# Mutating an antibody Fv against a WYL domain-containing protein

The target is a WYL domain-containing protein from Bacillota.

Target sequence: MPVNINFFRRSLCKNIFNAHQARWIRERTWHHSQQIEENPDGSLILTLKVSSLDAVKRWVMSFGAHAEVLSPPELQKEIKSDLQKMLQFYSN

Starting heavy chain (HC) and light chain (LC), each numbered sequentially: VH: QVQLVETGGGLVQPGGSLRLSCEASEITISNHTMTWVRQAPGKGLEWVSLITVSGKTYLSDSLKGRFTVSRDNSKNTMNLEMNSLRAGDTAVYYCARRDIRGIYGMDVWGQGTTVTVSS VL: AIQLTQSPSSLSASVGDRVTITCQATHDNGGIYNWYQQKPGKAPKLLIYDDDQLYTGVPSRFSGSGFGTTFTFTISSLQPEDIATYFCHQVKNHPNIFGPGTKVEIK

A model of the two together, with the target as the first chain:
């Protein structure tokens, strides 16, 4: 077991929402740590500091193809793995 | 390469006004959060203001009413209008940007322009 | 309003020493922390962004870590070119706040 790294460690999770979804995303506070950066094309990046990536994964995936995880890489990898498995469910 | 160049510094009397400009090259300034940071001689860094991608402006509470930040997209410049200047405004003024992909550090800084407020 | 302190305010160390600088916030507002190096007469340079990410081109001897109200910047093996003042910086949405700085010198 690596040296105990504080149980309160938080991860930055950066998510981009397309212009369609962004209109709705900016209307709520999803997490107290959220920070929003607007892009010229109407999309937005929402950054969270969270203690669990699992909850963020479920939340981001609930928006389907309107949301993309930009970081961290381990969350991107988990989502890719889930999507590959899910695709099999719908591939005949 | 990406560069930011500040101009407009100089010697000014207390109560006077000055306009600083930050011109960007190799980036489109309206795609970034642009920030003014100042540093008094021998002192630390102090945030002055920023302008967001959407064009909203934010200033340090102590400078509201005296300073105004703006952006001219046609000239690819950010400006800082400084009024009612005091000795405490003497500093090097830097402009800086944050990357459009949500990095929260300011990764490009200008060289700074010096404002001296003295009688 | 949130305030940042840095400790120590200055330090002197030998080439090769491990150097640690701490940035302390008065409360945890969920802000994101960055670290800059500034040499006399020069603009600050970004070293560590988003709490613990090494900026492109920055030597790997520099690192950042932390959570809550306490954030730490480390130089694993101090080099002569690391003589500078180091600033922590917090962003929470629009307000930006800088720590007062830590001056690092070589013995």
């Amino acid at each position: 077991m690596p040296v105990n790294i504080n149980f309160f460690r938080r991860s930055l999770c950066k998510n981009i929402f397309n212009a369609h979804q962004a209109r709705w995303i900016r209307e709520r506070t999803w997490h107290h740590s959220q920070q929003i950066e607007e892009n010229p094309d109407g999309s937005l990046i929402l950054t969270l500091k969270v203690s669990s990536l699992d909850a963020v994964k479920r939340w981001v995936m609930s928006f389907g193809a309107h949301a993309e995880v930009l970081s961290p890489p381990e969350l991107q990898k988990e989502i890719k793995s889930d999507l590959q498995k899910m695709l099999q469910f719908y591939s005949n | 390469q990406v560069q930011l160049v500040e101009t407009g510094g100089g010697l000014v009397q207390p109560g006077g006004s000055l306009r600083l400009s930050c011109e960007a090259s190799e980036i489109t300034i309206s795609n970034h959060t642009m920030t003014w940071v100042r540093q008094a001689p021998g002192k630390g860094l102090e945030w002055v203001s920023l302008i967001t991608v959407s064009g909203k402006t934010y200033l340090s509470d102590s400078l509201k009413g005296r300073f105004t930040v703006s952006r001219d997209n046609s000239k690819n410049t950010m400006n800082l209008e400084m009024n009612s200047l005091r000795a405490g405004d003497t500093a090097v003024y830097y402009c800086a940007r944050r990357d459009i992909r949500g990095i929260y550090g300011m990764d490009v800084w200008g060289q700074g322009t010096t404002v001296t407020v003295s009688s | 309003a949130i305030q940042l302190t840095q400790s120590p305010s200055s330090l002197s160390a030998s080439v090769g020493d491990r150097v640690t600088i701490t940035c302390q916030a008065t409360h945890d507002n969920g802000g994101i922390y960055n670290w800059y190096q500034q040499k006399p007469g020069k603009a600050p340079k970004l070293l560590i962004y988003d709490d613990d990410q090494l900026y492109t081109g920055v030597p790997s001897r520099f690192s950042g870590s932390g959570f809550g109200t306490t954030f730490t910047f480390t130089i694993s093996s101090l080099q002569p070119e690391d003589i500078a003042t180091y600033f922590c910086h917090q962003v929470k949405n629009h307000p930006n706040i800088f720590g007062p700085g830590t001056k690092v010198e070589i013995k």

All structures and binding effects described here are predicted by computer rather than measured in a laboratory.

## The heavy-chain loops and the target's strands

What does HC S54R+Y104F do to the starting design?

Prediction: The mutant is expected to be a stronger binder and becomes the current lead. In CDR-H2, serine only grazes target E38, whereas arginine packs against it and forms a salt bridge, despite the positive target R26 nearby. In CDR-H3, phenylalanine gives up a hydrogen bond to target T47 but still lies against target Q35 and T47. LC N93 stops packing against target Q35. The salt bridge may outweigh these losses, though neither mutation is tested alone.

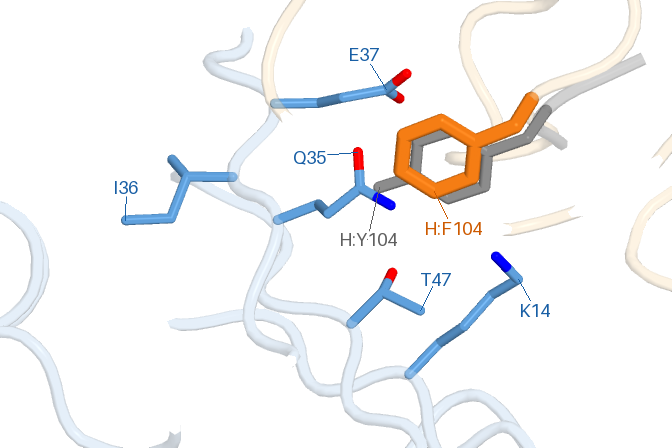
HC Y104F beside target Q35 and T47, with the old side chain gray, the new one orange and target residues blue. Only one of the repeated predictions is pictured each time, with dashes for its possible hydrogen bonds; only those that persist from model to model count as bonds in the text.

## Around target L12, K14 and K49

How does HC G102E + LC I32L compare with the current lead?

Prediction: It is expected to be a far weaker binder and is set aside. In the lead, the backbone of HC G102 hydrogen-bonds to target K14, and LC I32 in CDR-L1 rests against target L12. The mutant cannot be placed reliably on the target, so its contacts offer no explanation.

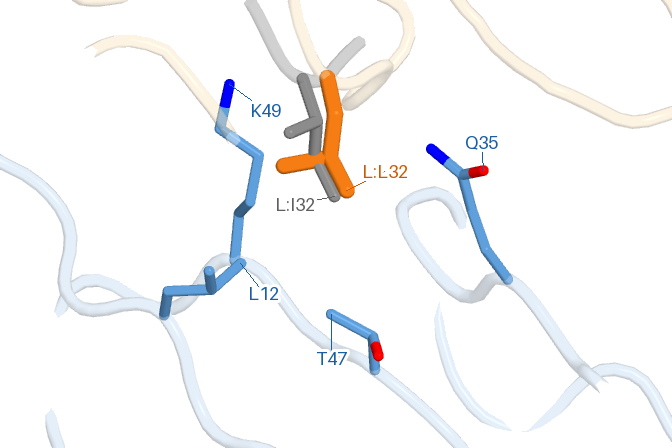
LC I32L near target L12, Q35 and T47.

What happens with LC D50I+D51E, in CDR-L2?

Prediction: A much weaker binder is expected, and the lead stands. LC D50 packs against target L12 and forms a salt bridge with target K14, while LC D51 pairs with target K49. Removing one charge and lengthening the other side chain could disrupt both pairs, but there is no dependable structure to check.

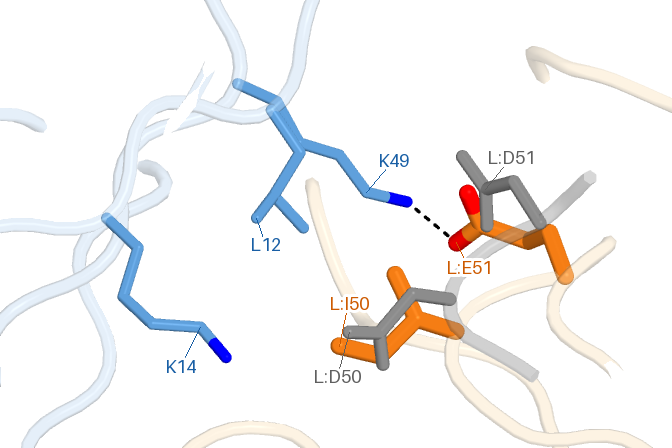
LC D50I+D51E with target L12, K14 and K49.

And LC I32F+D51S?

Prediction: This too is expected to be a far weaker binder, and it is dropped. Serine cannot keep the salt bridge to target K49, and phenylalanine might crowd target L12. Both explanations are tentative because the mutant's position on the target is uncertain.

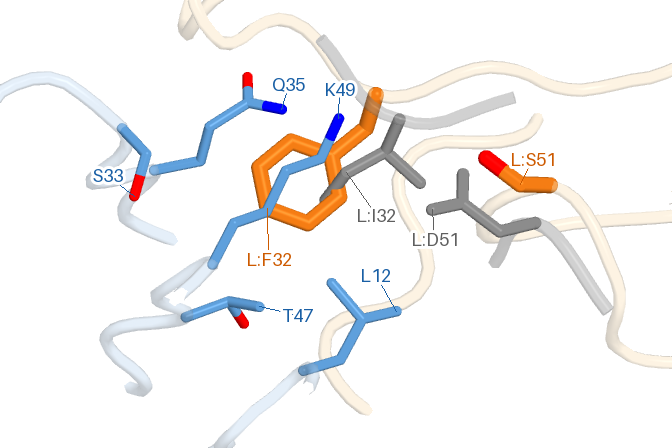
LC I32F+D51S near target L12, T47 and K49.

## Around target R10, H32 and Q35

What is the effect of HC S30V + LC N93T?

Prediction: The pair is expected to give a weaker binder, so the lead stays. In CDR-H1, valine loses serine's glancing contact with target P40. In CDR-L3, threonine retains the backbone hydrogen bond to target Q35. HC R54 now packs against the like-charged target R26, which may be unfavorable, but these small shifts do not clearly explain the result.

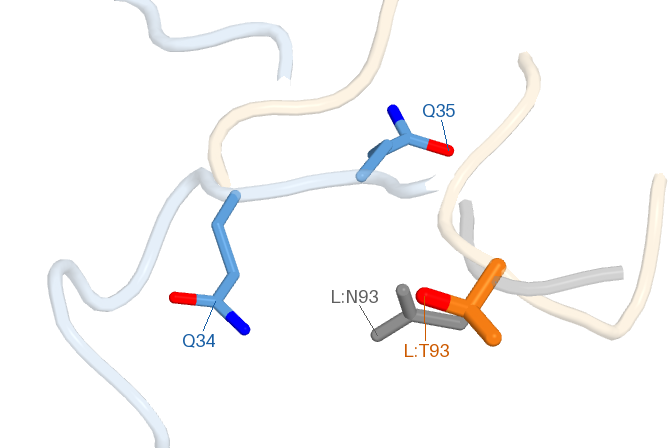
LC N93T beside target Q34 and Q35.

How does LC G30D+H94Y fare?

Prediction: Expected to be a stronger binder, it becomes the current lead. LC G30 only skims the target, whereas aspartate forms a salt bridge with target R10, hydrogen-bonds to H32 and packs against S33. A short acidic side chain plausibly suits this positive, polar patch. LC Y94 just reaches target I36, where histidine had no stable contact, and HC V53 loses its packing against target E38. The two mutations share the credit.

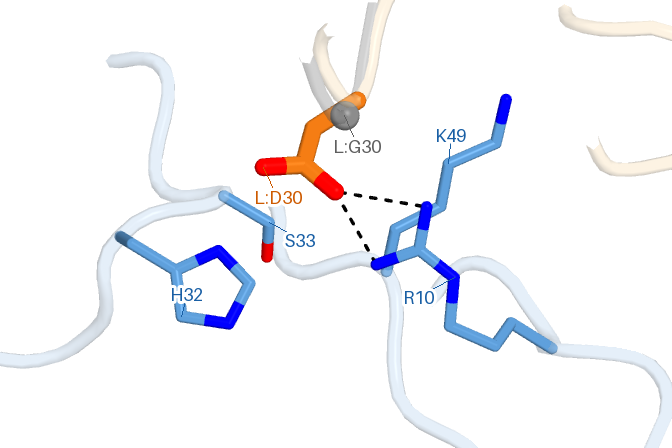
LC G30D with target R10, H32 and S33.

What follows from HC F104S + LC D30R?

Prediction: The result is expected to be a weaker binder and is not kept. Serine loses the ring's packing against target Q35 and T47 and merely brushes target K14. LC R30 packs against target R10, H32, S33 and K49 and hydrogen-bonds to the K49 backbone, while LC I32 gains contact with target T47. However, the salt bridge to target R10 gives way to neighboring positive charges, suggesting that extra contact cannot offset repulsion and a missing ring together.

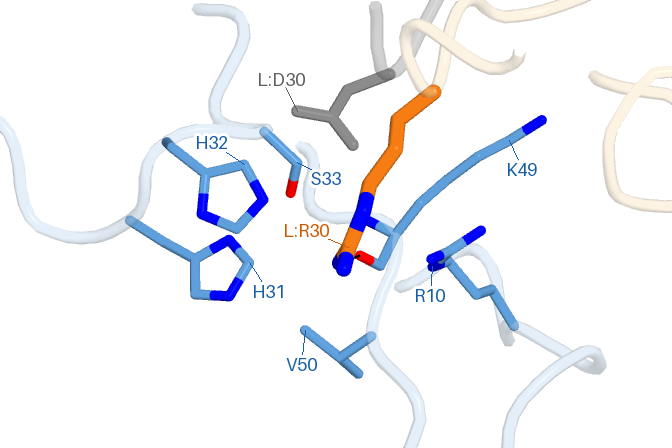
LC D30R among target R10, H32, S33 and K49.

What about HC G102R+F104M, both in CDR-H3?

Prediction: A weaker binder is expected, leaving the lead unchanged. Arginine makes the same backbone hydrogen bond to target K14 as glycine. Flexible methionine only grazes target K14 and Q35, and may be a poor substitute for a flat ring. New packing of HC I100 against target E37 and LC I32 against target T47 does not rescue the pair.

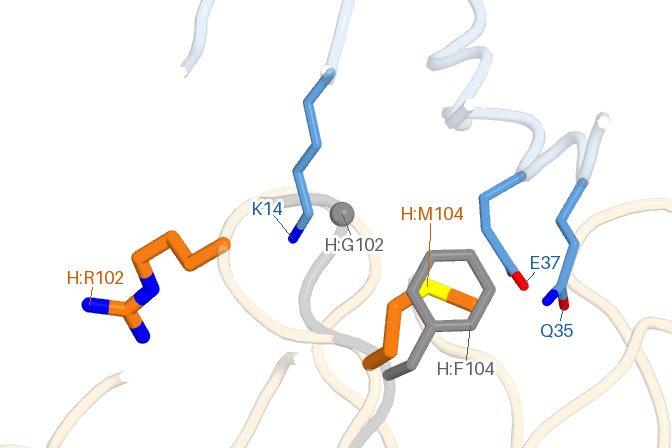
HC G102R+F104M near target K14, Q35 and E37, with the old binder overlaid on the new pose.

How does HC R54G + LC D30G compare?

Prediction: It is expected to be a weaker binder and is discarded. HC G54 has no side chain to reach target E38, and LC G30 loses the bonds to target R10 and H32. Two salt bridges vanish together, so their separate contributions are unknown.

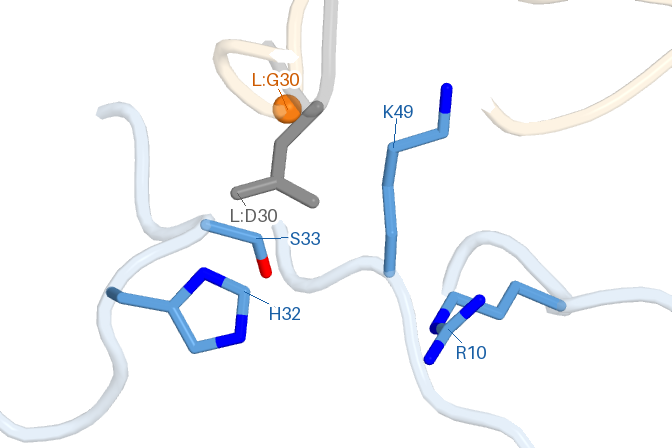
LC D30G beside target R10, H32 and S33.

What does LC D30H+Y94I do?

Prediction: This mutant is expected to be a much weaker binder, so the lead holds. Histidine hydrogen-bonds to target R10 and H32 and packs against H32 and S33, but lacks the negative charge for a salt bridge. Isoleucine loses tyrosine's faint contact with target I36, while HC V53 regains packing against target E38. The lost charge may contribute, though the contacts do not fully explain so large a decline.

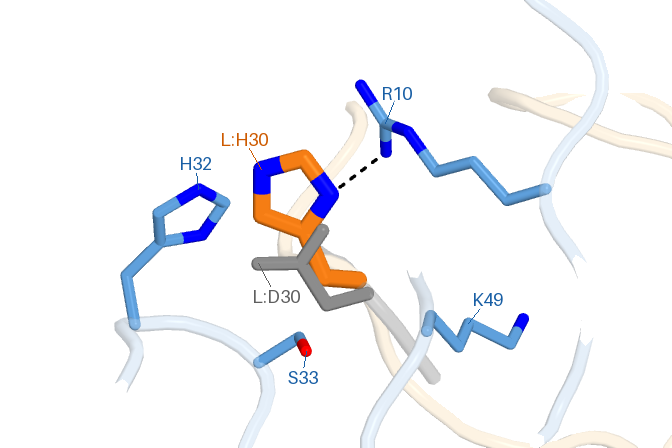
LC D30H with target R10, H32 and S33.

## Target I36 to P40 and the wider interface

What comes of HC N31R + LC P95I?

Prediction: A stronger binder is expected, and it becomes the current lead. In CDR-H1, arginine lies against target P40 as asparagine did, and neither residue at LC position 95 holds a contact with the target. Next door, however, LC Y94 gains hydrogen bonds to target E37 and the backbone of target I36. Replacing rigid proline may let CDR-L3 settle differently, although the two mutations are not separated.

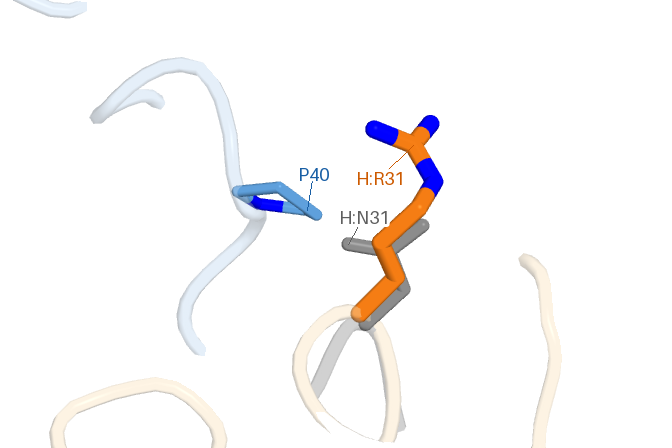
HC N31R beside target P40.

How does HC G102A + LC D30N fare?

Prediction: It is expected to be a weaker binder and is not carried forward. Alanine preserves the backbone hydrogen bond to target K14. Asparagine, similar to aspartate in shape, keeps the contacts with target H32 and S33 but offers target R10 only a hydrogen bond. This hints that charge matters, though LC Y94 also loses its bond to target E37 and alanine may carry its own cost.

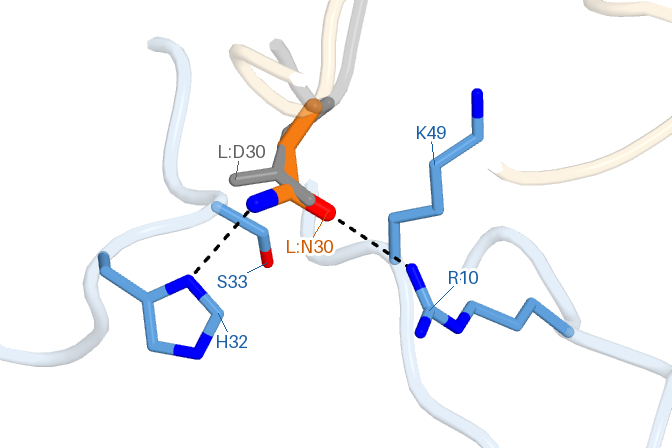
LC D30N with target R10, H32 and S33.

What happens with HC V53N + LC G31L?

Prediction: A weaker binder is expected, and the lead remains. HC N53 stays against target P40 and adds a hydrogen bond to the target E38 backbone, while LC L31 keeps the backbone bond to target K49. New hydrogen bonds also link HC G102 to target E37 and LC N29 to target R10. In exchange, LC D28 loses its salt bridge to target R10, and HC T33 and LC K92 lose hydrogen bonds to target E37 and H32, respectively. The rearrangement apparently costs more than it returns.

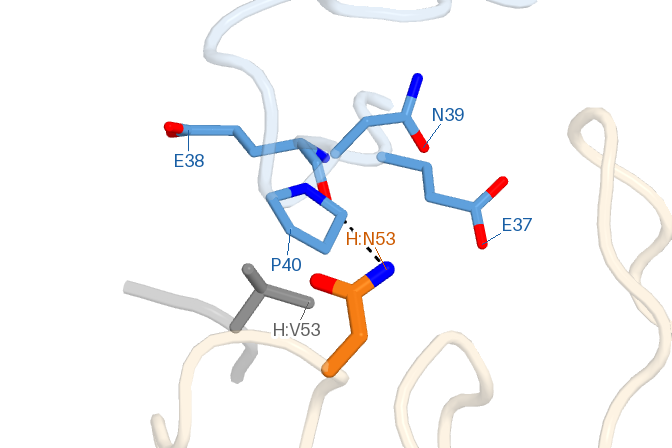
HC V53N near target E38, N39 and P40.

What is the effect of HC F104M + LC D50Y?

Prediction: The mutant is expected to be a far weaker binder and is dropped. Methionine packs against target Q35 but no longer T47. Tyrosine covers target L12 and T47 but forfeits the salt bridge to target K14. Hydrogen bonds from HC G102 to target K14 and LC Y94 to target E37 also disappear. Leaving the lysine without either partner is a plausible part of the cost.

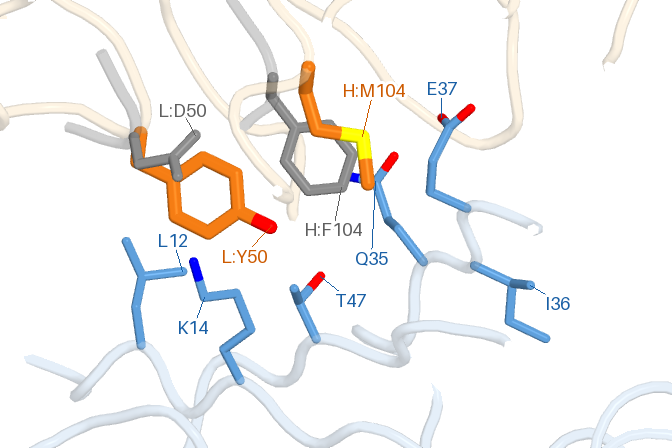
HC F104M + LC D50Y with target L12, K14, Q35 and T47.

What does HC R98L+D99Q do in CDR-H3?

Prediction: It is expected to make a much weaker binder, so the lead is retained. Leucine cannot replace the salt bridge from HC R98 to target E37. HC D99 has no lasting target contact but might support the loop's shape. With no reliable model of this complex, the cause stays uncertain.

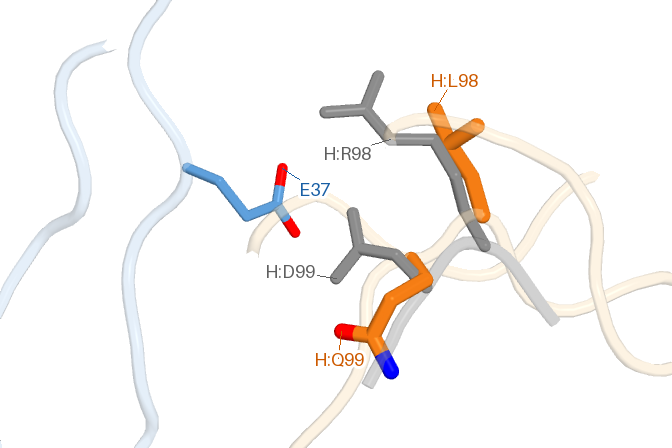
HC R98L+D99Q near target E37, with the mutant overlaid on the earlier design's pose.

## The whole interface

The best design overall carries HC N31R+S54R+Y104F and LC G30D+H94Y+P95I. It is expected to be a far stronger binder than the starting design, and its interface is modelled with confidence.

Final sequence: VH: QVQLVETGGGLVQPGGSLRLSCEASEITISRHTMTWVRQAPGKGLEWVSLITVRGKTYLSDSLKGRFTVSRDNSKNTMNLEMNSLRAGDTAVYYCARRDIRGIFGMDVWGQGTTVTVSS VL: AIQLTQSPSSLSASVGDRVTITCQATHDNDGIYNWYQQKPGKAPKLLIYDDDQLYTGVPSRFSGSGFGTTFTFTISSLQPEDIATYFCHQVKNYINIFGPGTKVEIK

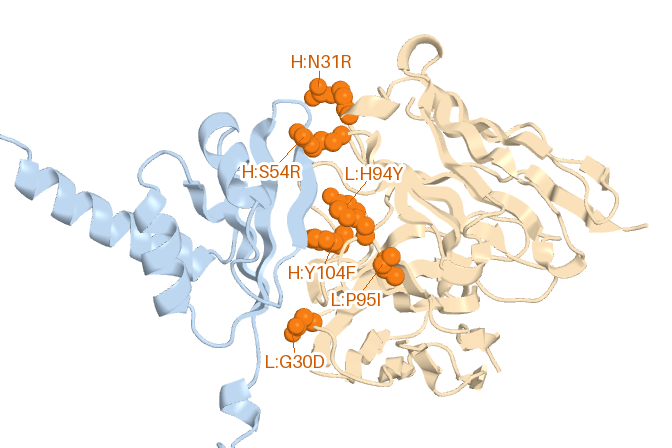
The final complex, with the target pale blue, the binder pale orange and side chains that differ from the start as orange spheres.

What does this target want from a binder?

The predictions favor acidic light-chain residues facing the target's positive charges: LC D28 and D30 at R10, LC D50 at K14, and LC D51 at K49. Opposite target E37 and E38 they favor HC R98 and R54, although the final model shows HC R54 packing without its earlier salt bridge.

They also favor an aromatic ring at HC 104 against target Q35 and T47, LC I32 against target L12, and HC R31 and V53 against target P40. LC Y94, with isoleucine beside it, supplies hydrogen bonds to target I36 and E37.

The predictions argue against removing or reversing the paired charges, replacing the HC 104 ring with serine or methionine, and enlarging HC G102 or LC G31, whose backbones bond to the target's lysines. Because every mutation comes paired with another, these preferences are inferences, best supported at LC 30, where every mutant that replaces aspartate is expected to be a weaker binder.